# Fitting a nanobody to NusG

The binder covers a patch of strands and loops on the transcription termination/antitermination protein NusG from Thermus thermophilus, where phenylalanines and other nonpolar residues lie alongside a few charged ones.

Target sequence: MSIEWYAVHTLVGQEEKAKANLEKRIKAFGLQDKIFQVLIPTEEVVELREGGKKEVVRKKLFPGYLFIQMDLGDEEEPNEAWEVVRGTPGITGFVGAGMRPVPLSPDEVRHILEVSGLLGKKEAPKAQVAFREGDQVRVVSGPFADFTGTVTEINPERGKVKVMVTIFGRETPVELDFSQVVKA

Starting nanobody: EVQLVESGGGLVQPGRSLTLSCAASGFTVSGAILGWYRQAPGKQRELVAAIPDENTYYADSVKGRFTISRDNAKNSIYLQMNSLRPEDTALYYCAASEKVDGVRNDYWGQGTQVTVSS

The predicted pose of the binder on its target:
Amino acid sequence: MSIEWYAVHTLVGQEEKAKANLEKRIKAFGLQDKIFQVLIPTEEVVELREGGKKEVVRKKLFPGYLFIQMDLGDEEEPNEAWEVVRGTPGITGFVGAGMRPVPLSPDEVRHILEVSGLLGKKEAPKAQVAFREGDQVRVVSGPFADFTGTVTEINPERGKVKVMVTIFGRETPVELDFSQVVKA
Amino acid sequence: EVQLVESGGGLVQPGRSLTLSCAASGFTVSGAILGWYRQAPGKQRELVAAIPDENTYYADSVKGRFTISRDNAKNSIYLQMNSLRPEDTALYYCAASEKVDGVRNDYWGQGTQVTVSS
């Protein structure tokens, strides 16, 4: 028994339809003991709208992909579960080269399960980039790209972070969007 | 000798516009990070706008009202200030930063006063 997680391609925007089609086929072919979960990983993101209004939005982490927990066995040859997945309307193929799909690494599996809430921890909706006051960050876009600095204030409601950077020979607090910084 | 000389400040009514100019000598503005700072009475000096290359930065308090620009032919830096408010009253400084042989040099002007009052 070799239960692993696998990635499959879909057309972008067809992930839910492909999942529904696959679930119907799992039942029709009696493969519930071989294909256990079909997952479209999403995360909750707080988006700021005009006027400072916050809205919680679910965002697909991997557009054009589904993730399937299944037992493909130890053999190199295709089996019924593999063929049913491949033949599902909306699925264009497994991720991987050659004759056998490549399973996700343990780190990849843990990441997907954490953000999807399957590890049993439910977190409040978060800003798109996770960091704290006192963290060292690097600016990745805008006029201060490649500068580093220390986070001094975080405003999740506005999606803004204040970073103390040295520019023009002065420590200067600048207000940046979460998307403009990464944890160093 | 590197110099940055600001001009164009003055007394204006709220809602009016001013253009600040900064003439640079001793270095070429086209390859430098350029900025405008301001210091209101009793406040710390704050960054208002900056252009390191083709991108621009504006403080939220001036976004949509102020525009920073560079004229490489005149070796000059400008700040167009529209819809001025009393809280824009400050001493405005031109600043530049460049690398010369791997060493970053920072330059400052003397400042030009902008007063927004009825």

The patch includes target P143, F144, F147 and much of the stretch from I167 to E175. Numbering is sequential along each chain, with no antibody scheme. All structures and outcomes here come from computation, not from experiment.

Each variant is made from the template, the best design so far. The first template is the starting nanobody, which has no reliable modelled position on NusG.

## A96->Y

What does tyrosine do at binder A96, a CDR3 residue with no assignable contacts?

Predicted binding is unchanged. Despite the added ring, the binder's placement remains uncertain.

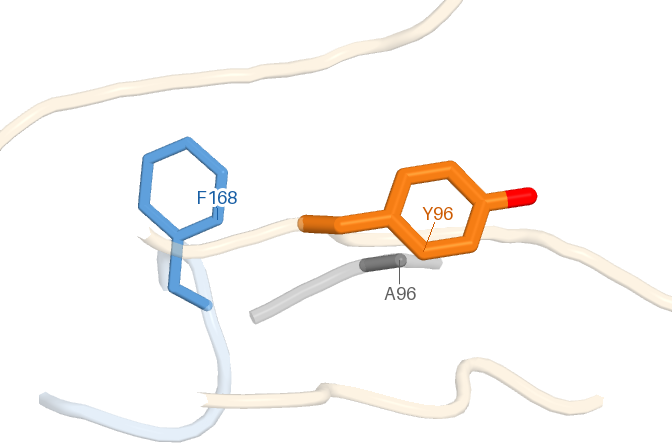
A96->Y is shown near target F168, with the old side chain gray, the new one orange and the target blue. Here and below, any dashes link polar atoms that lie close in one sampled model; the discussion ignores those that don't recur across predictions.

## A95->F and D106->L

What if CDR3 residues A95 and D106, also without known partners, become phenylalanine and leucine?

Predicted binding stays just as poor. The extra hydrophobic surface yields no defined interface.

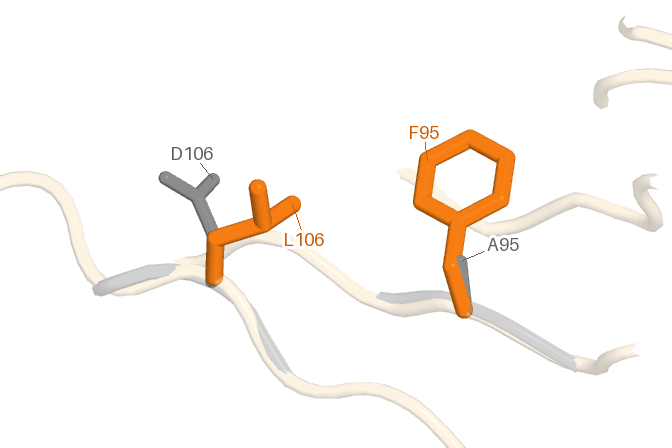
A95->F and D106->L are shown with the old binder overlaid and no target residue nearby.

## Y57->I

How does isoleucine compare with binder Y57 in CDR2, whose contacts are undefined?

It leaves predicted binding unchanged, and the binder still has no settled position.

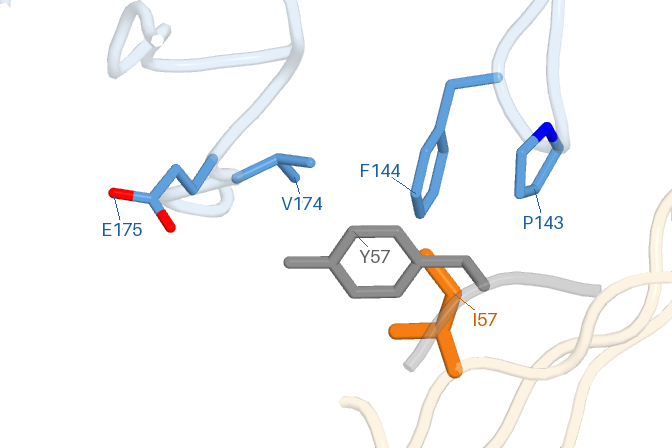
Y57->I is shown with target P143, F144, V174 and E175.

## Y57->K

What about lysine in place of the same tyrosine?

Again predicted binding is unchanged. Without a dependable pose, this says little about which side chain belongs here.

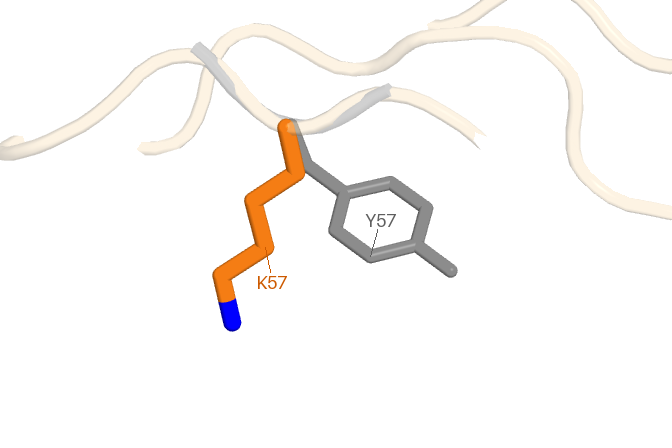
Y57->K is shown in an overlay, with no target residue nearby.

## G35->F and A95->M

What happens when binder G35 in CDR1 and A95, neither with established contacts, grow into phenylalanine and methionine?

The pair makes no difference to predicted binding, and no credible interface emerges.

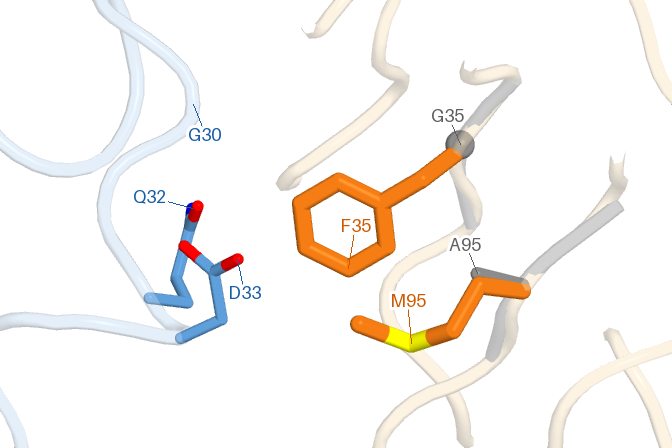
G35->F and A95->M are overlaid near target G30, Q32 and D33.

## D106->M

Does methionine matter at binder D106, whose partners remain unknown?

Predicted binding is unaltered. Trading this charge for a flexible nonpolar chain does not settle the binder.

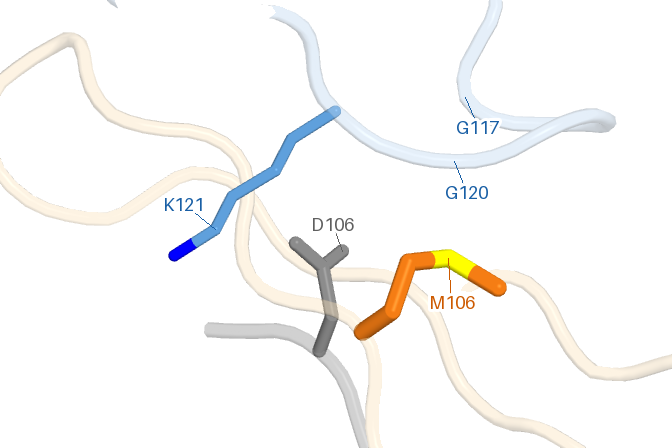
D106->M is overlaid near target G117, G120 and K121.

## A50->Y and D106->W

What do tyrosine at CDR2 residue A50 and tryptophan at D106 do for the still unplaced binder?

Predicted binding remains equally poor, with no contacts to trust. The starting nanobody is still the template.

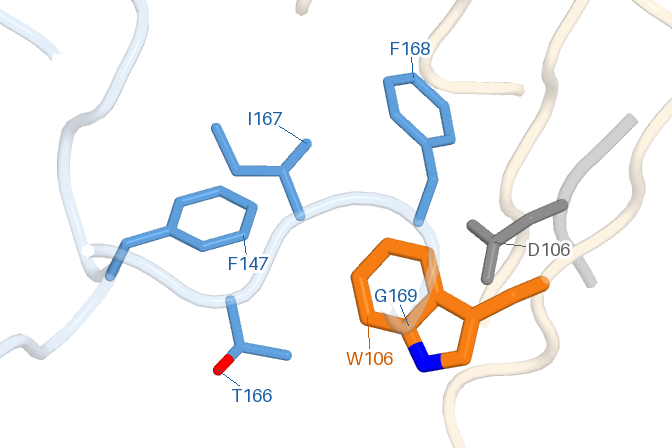
D106->W is shown with target F147, I167, F168 and G169.

## E54->D

What follows from shortening binder E54, a CDR2 residue with no known contacts, to aspartate?

Predicted binding is improved, and this variant becomes the template. The binder now takes a defined position, yet D54 makes no steady contact with NusG, so its contacts do not explain the gain. Aspartate keeps the charge but is more common in tight turns, and it may favor a useful CDR2 shape.

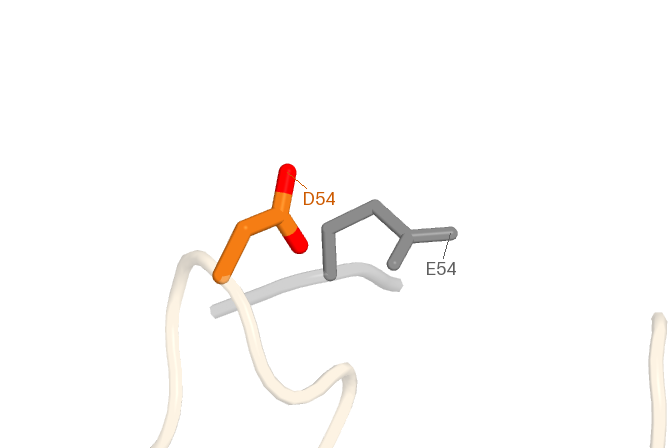
E54->D is shown in an overlay, with no target residue nearby.

## A50->W and A96->L

Binder A50 now rests against target P143 and F144, while binder A96 grazes target F168. What if they become tryptophan and leucine?

Predicted binding is reduced, and the pose becomes uncertain. Crowding is plausible, though this pair cannot show which mutation is responsible.

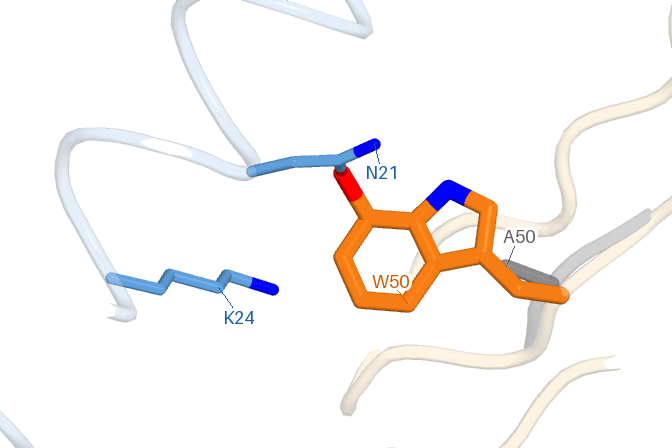
A50->W is overlaid near target N21 and K24.

## L34->F and Y57->I

Binder L34 in CDR1 brushes target F168, and binder Y57 lies against target P143, F144, V174 and L176. How do phenylalanine and isoleucine fare in their places?

Together they reduce predicted binding, leaving no reliable interface. Added bulk at 34, the missing ring at 57, or both could be the cause.

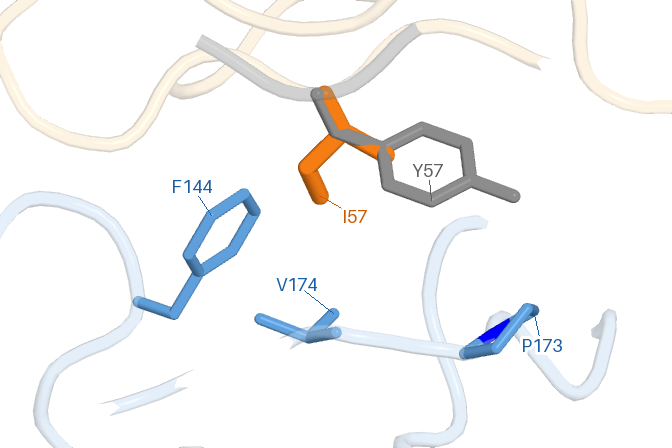
Y57->I is overlaid near target F144, P173 and V174.

## N55->Y and D106->Y

Binder N55 in CDR2 touches target G142, while binder D106 meets target F168 and G169 and hydrogen-bonds to the G169 backbone. What if both become tyrosine?

The result is reduced predicted binding and an unsettled pose. Both original residues approach target glycines, where a large ring may not fit, but their effects are not separated.

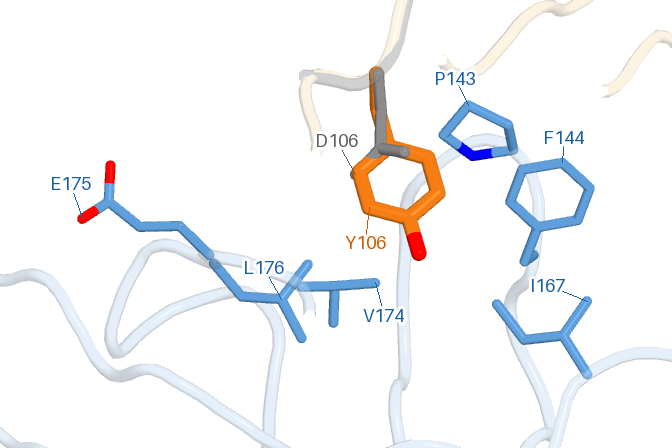
D106->Y is overlaid near target residues including P143, F144, I167 and V174.

## A96->L

What does leucine alone do at binder A96, on the fringe of target F168?

Predicted binding is reduced, and the binder loses its defined position. This mutation could thus account for the earlier loss with A50->W. The site probably has little spare room.

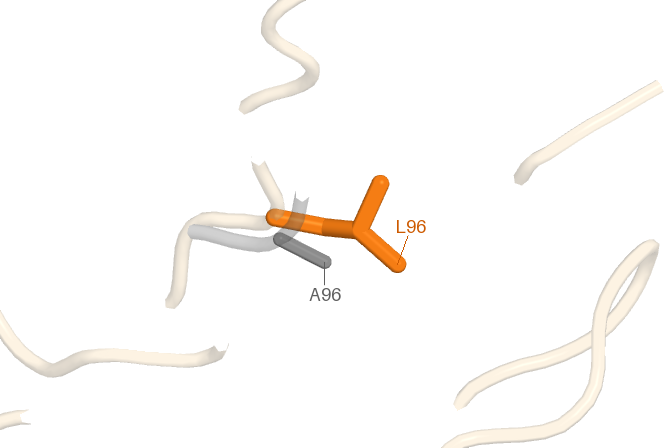
A96->L is shown in an overlay, with no target residue nearby.

## D106->N

How does asparagine compare with binder D106, which contacts target F168 and hydrogen-bonds to G169?

Predicted binding is essentially unchanged, so the template keeps aspartate. N106 preserves both the packing and the backbone hydrogen bond, suggesting that size and polarity matter more here than charge.

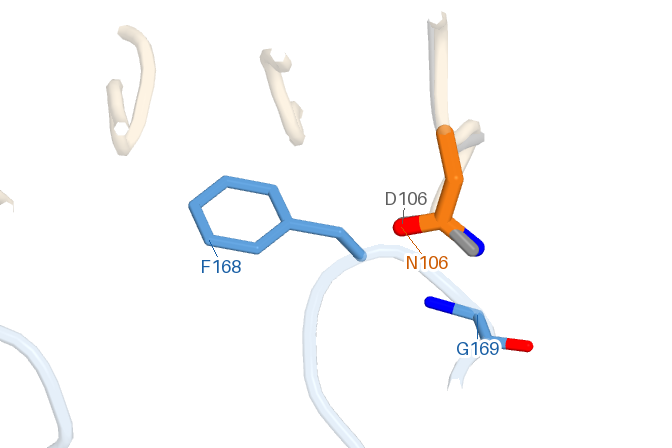
D106->N is shown with target F168 and G169.

## N55->G

What if binder N55, which sits against target G142, is trimmed to glycine?

Predicted binding stays about the same, and N55 is retained. G55 only skims target P143. Binder A50 and Y57 lose touch with that proline, as does binder L47 with target F144, so these particular contacts seem dispensable.

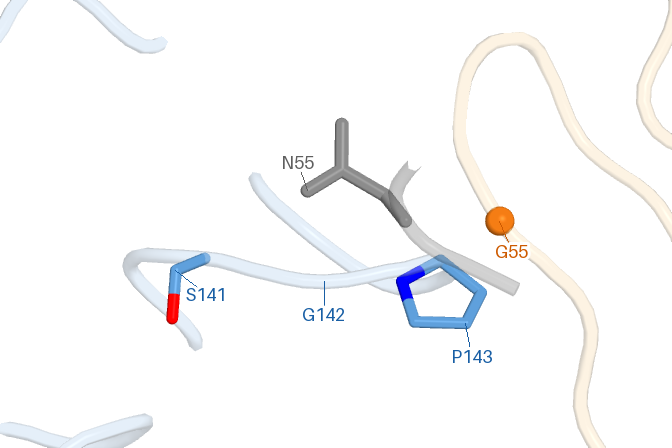
N55->G is shown with target S141, G142 and P143.

## T56->L

Binder T56 in CDR2 makes only glancing contact with target P143. What does leucine do there?

It reduces predicted binding, and the placement becomes unreliable. So faint a contact hardly explains the loss; the polar, beta-branched threonine may instead support the loop's shape.

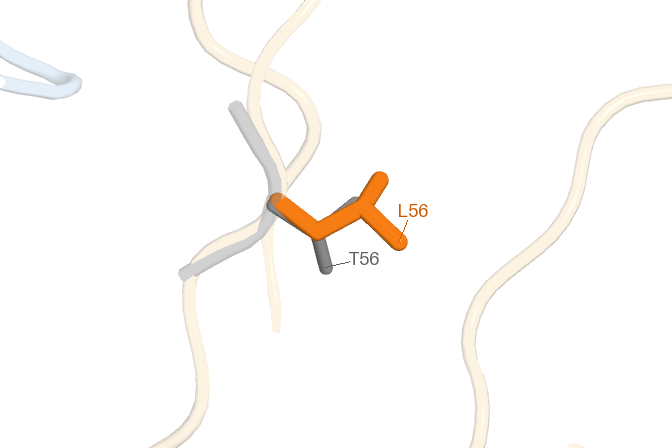
T56->L is shown in an overlay, with no target residue nearby.

## Y57->H

How does histidine serve in place of binder Y57, which spans target P143, F144, V174 and L176?

Predicted binding is reduced, and no dependable pose remains. A smaller, more polar ring probably covers this nonpolar patch less well, consistent with the loss in the pair containing Y57->I.

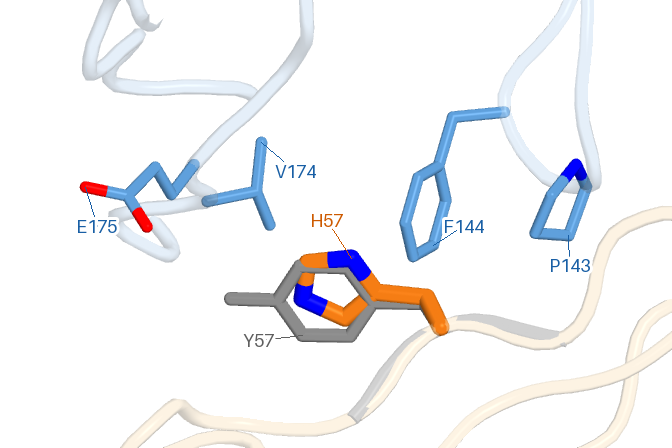
Y57->H is overlaid near target P143, F144, V174 and E175.

## L34->F

What does phenylalanine do by itself at binder L34, which just reaches target F168?

Predicted binding is slightly reduced, so leucine stays. The pose becomes uncertain, perhaps because the rigid ring disturbs neighboring binder residues.

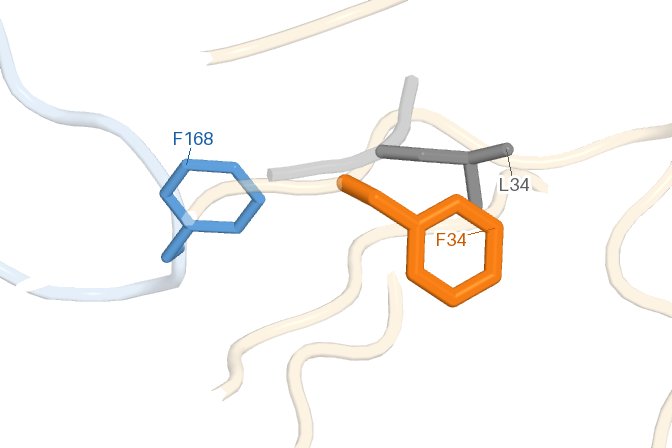
L34->F is shown with target F168.

## I33->M

Binder I33 in CDR1 nestles against target F147 and F168. What happens with methionine?

Predicted binding is improved, and M33 joins D54 in the template. Methionine keeps both contacts and adds target I167, probably because its longer, flexible chain reaches further into the hydrophobic cluster. Elsewhere, binder P52 gains target F144 and binder N55 gains target P143, while binder L47 leaves F144 and binder A50 leaves both.

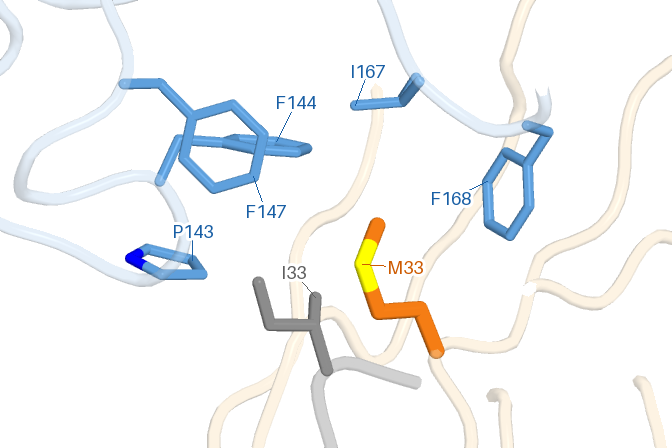
I33->M is shown with target residues including F147, I167 and F168.

## M33->I and P52->K

Binder M33 touches target F147, I167 and F168, and binder P52 in CDR2 touches target P143 and F144. What if the first returns to isoleucine and the second becomes lysine?

Predicted binding is greatly improved, and both mutations are kept. I33 gives up target I167, and K52 contacts only target P143. Binder L47 and A50 regain target F144, and binder N55 regains target G142.

This variant differs from the earlier E54->D template only by P52->K, so lysine earns the credit for the gain over that design. It forms no modelled salt bridge; removing proline's backbone constraint may let CDR2 settle better. Lysine together with M33 is untested.

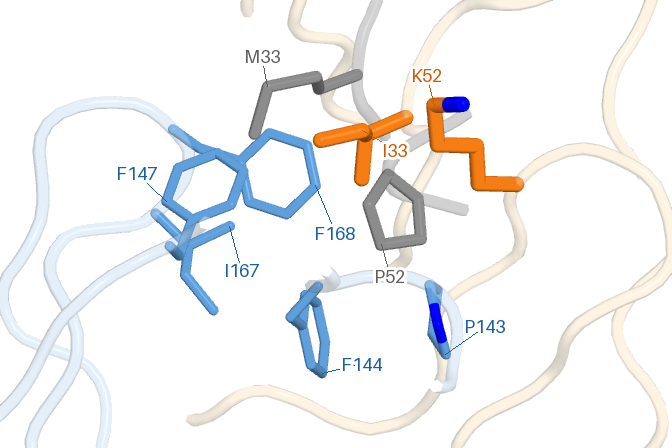
M33->I and P52->K are shown with target P143, F144, F147, I167 and F168.

## The resulting design

The best design overall carries E54->D and P52->K. Its predicted binding is greatly improved over the start, with moderate confidence in the modelled interface.

Final sequence: EVQLVESGGGLVQPGRSLTLSCAASGFTVSGAILGWYRQAPGKQRELVAAIKDDNTYYADSVKGRFTISRDNAKNSIYLQMNSLRPEDTALYYCAASEKVDGVRNDYWGQGTQVTVSS

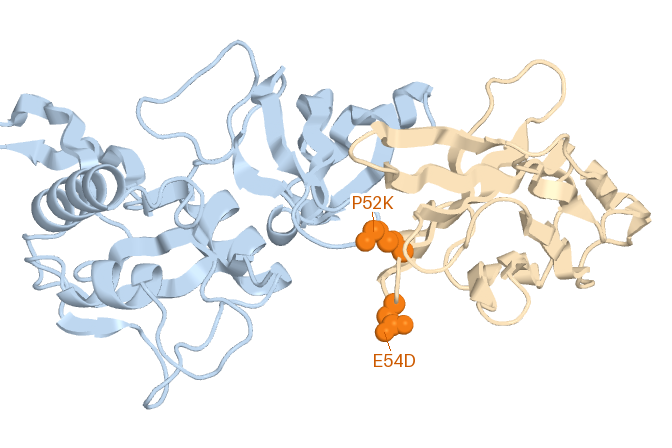
The whole final complex shows the target in pale blue, the binder in pale orange and the side chains that differ from the start as orange spheres.

## What does this target want from a binder?

The predictions favor nonpolar cover for two neighboring patches. Target F168 is surrounded by binder I33, Y37, A95, S97, D106 and W108, with I33 and R104 also covering target F147. Target P143 and F144 are covered by binder L47, A50, K52, N55 and Y57. Position 33 suits isoleucine or methionine, and position 57 favors tyrosine.

Polar contacts frame these patches. Binder Y57, D106 and W108 hydrogen-bond to the target backbone at E175, G169 and F168, respectively, and either aspartate or asparagine serves at 106. From the framework, binder Y37 hydrogen-bonds to target T172, and binder D60 forms a salt bridge with target R158.

In CDR2, the predictions favor lysine over proline at 52, aspartate over glutamate at 54 and threonine over leucine at 56, possibly through loop shape. They argue against leucine at 96, histidine at 57 and, mildly, phenylalanine at 34. Large aromatics at 50, 55 and 106 bring no predicted benefit, though they appear only in paired mutations.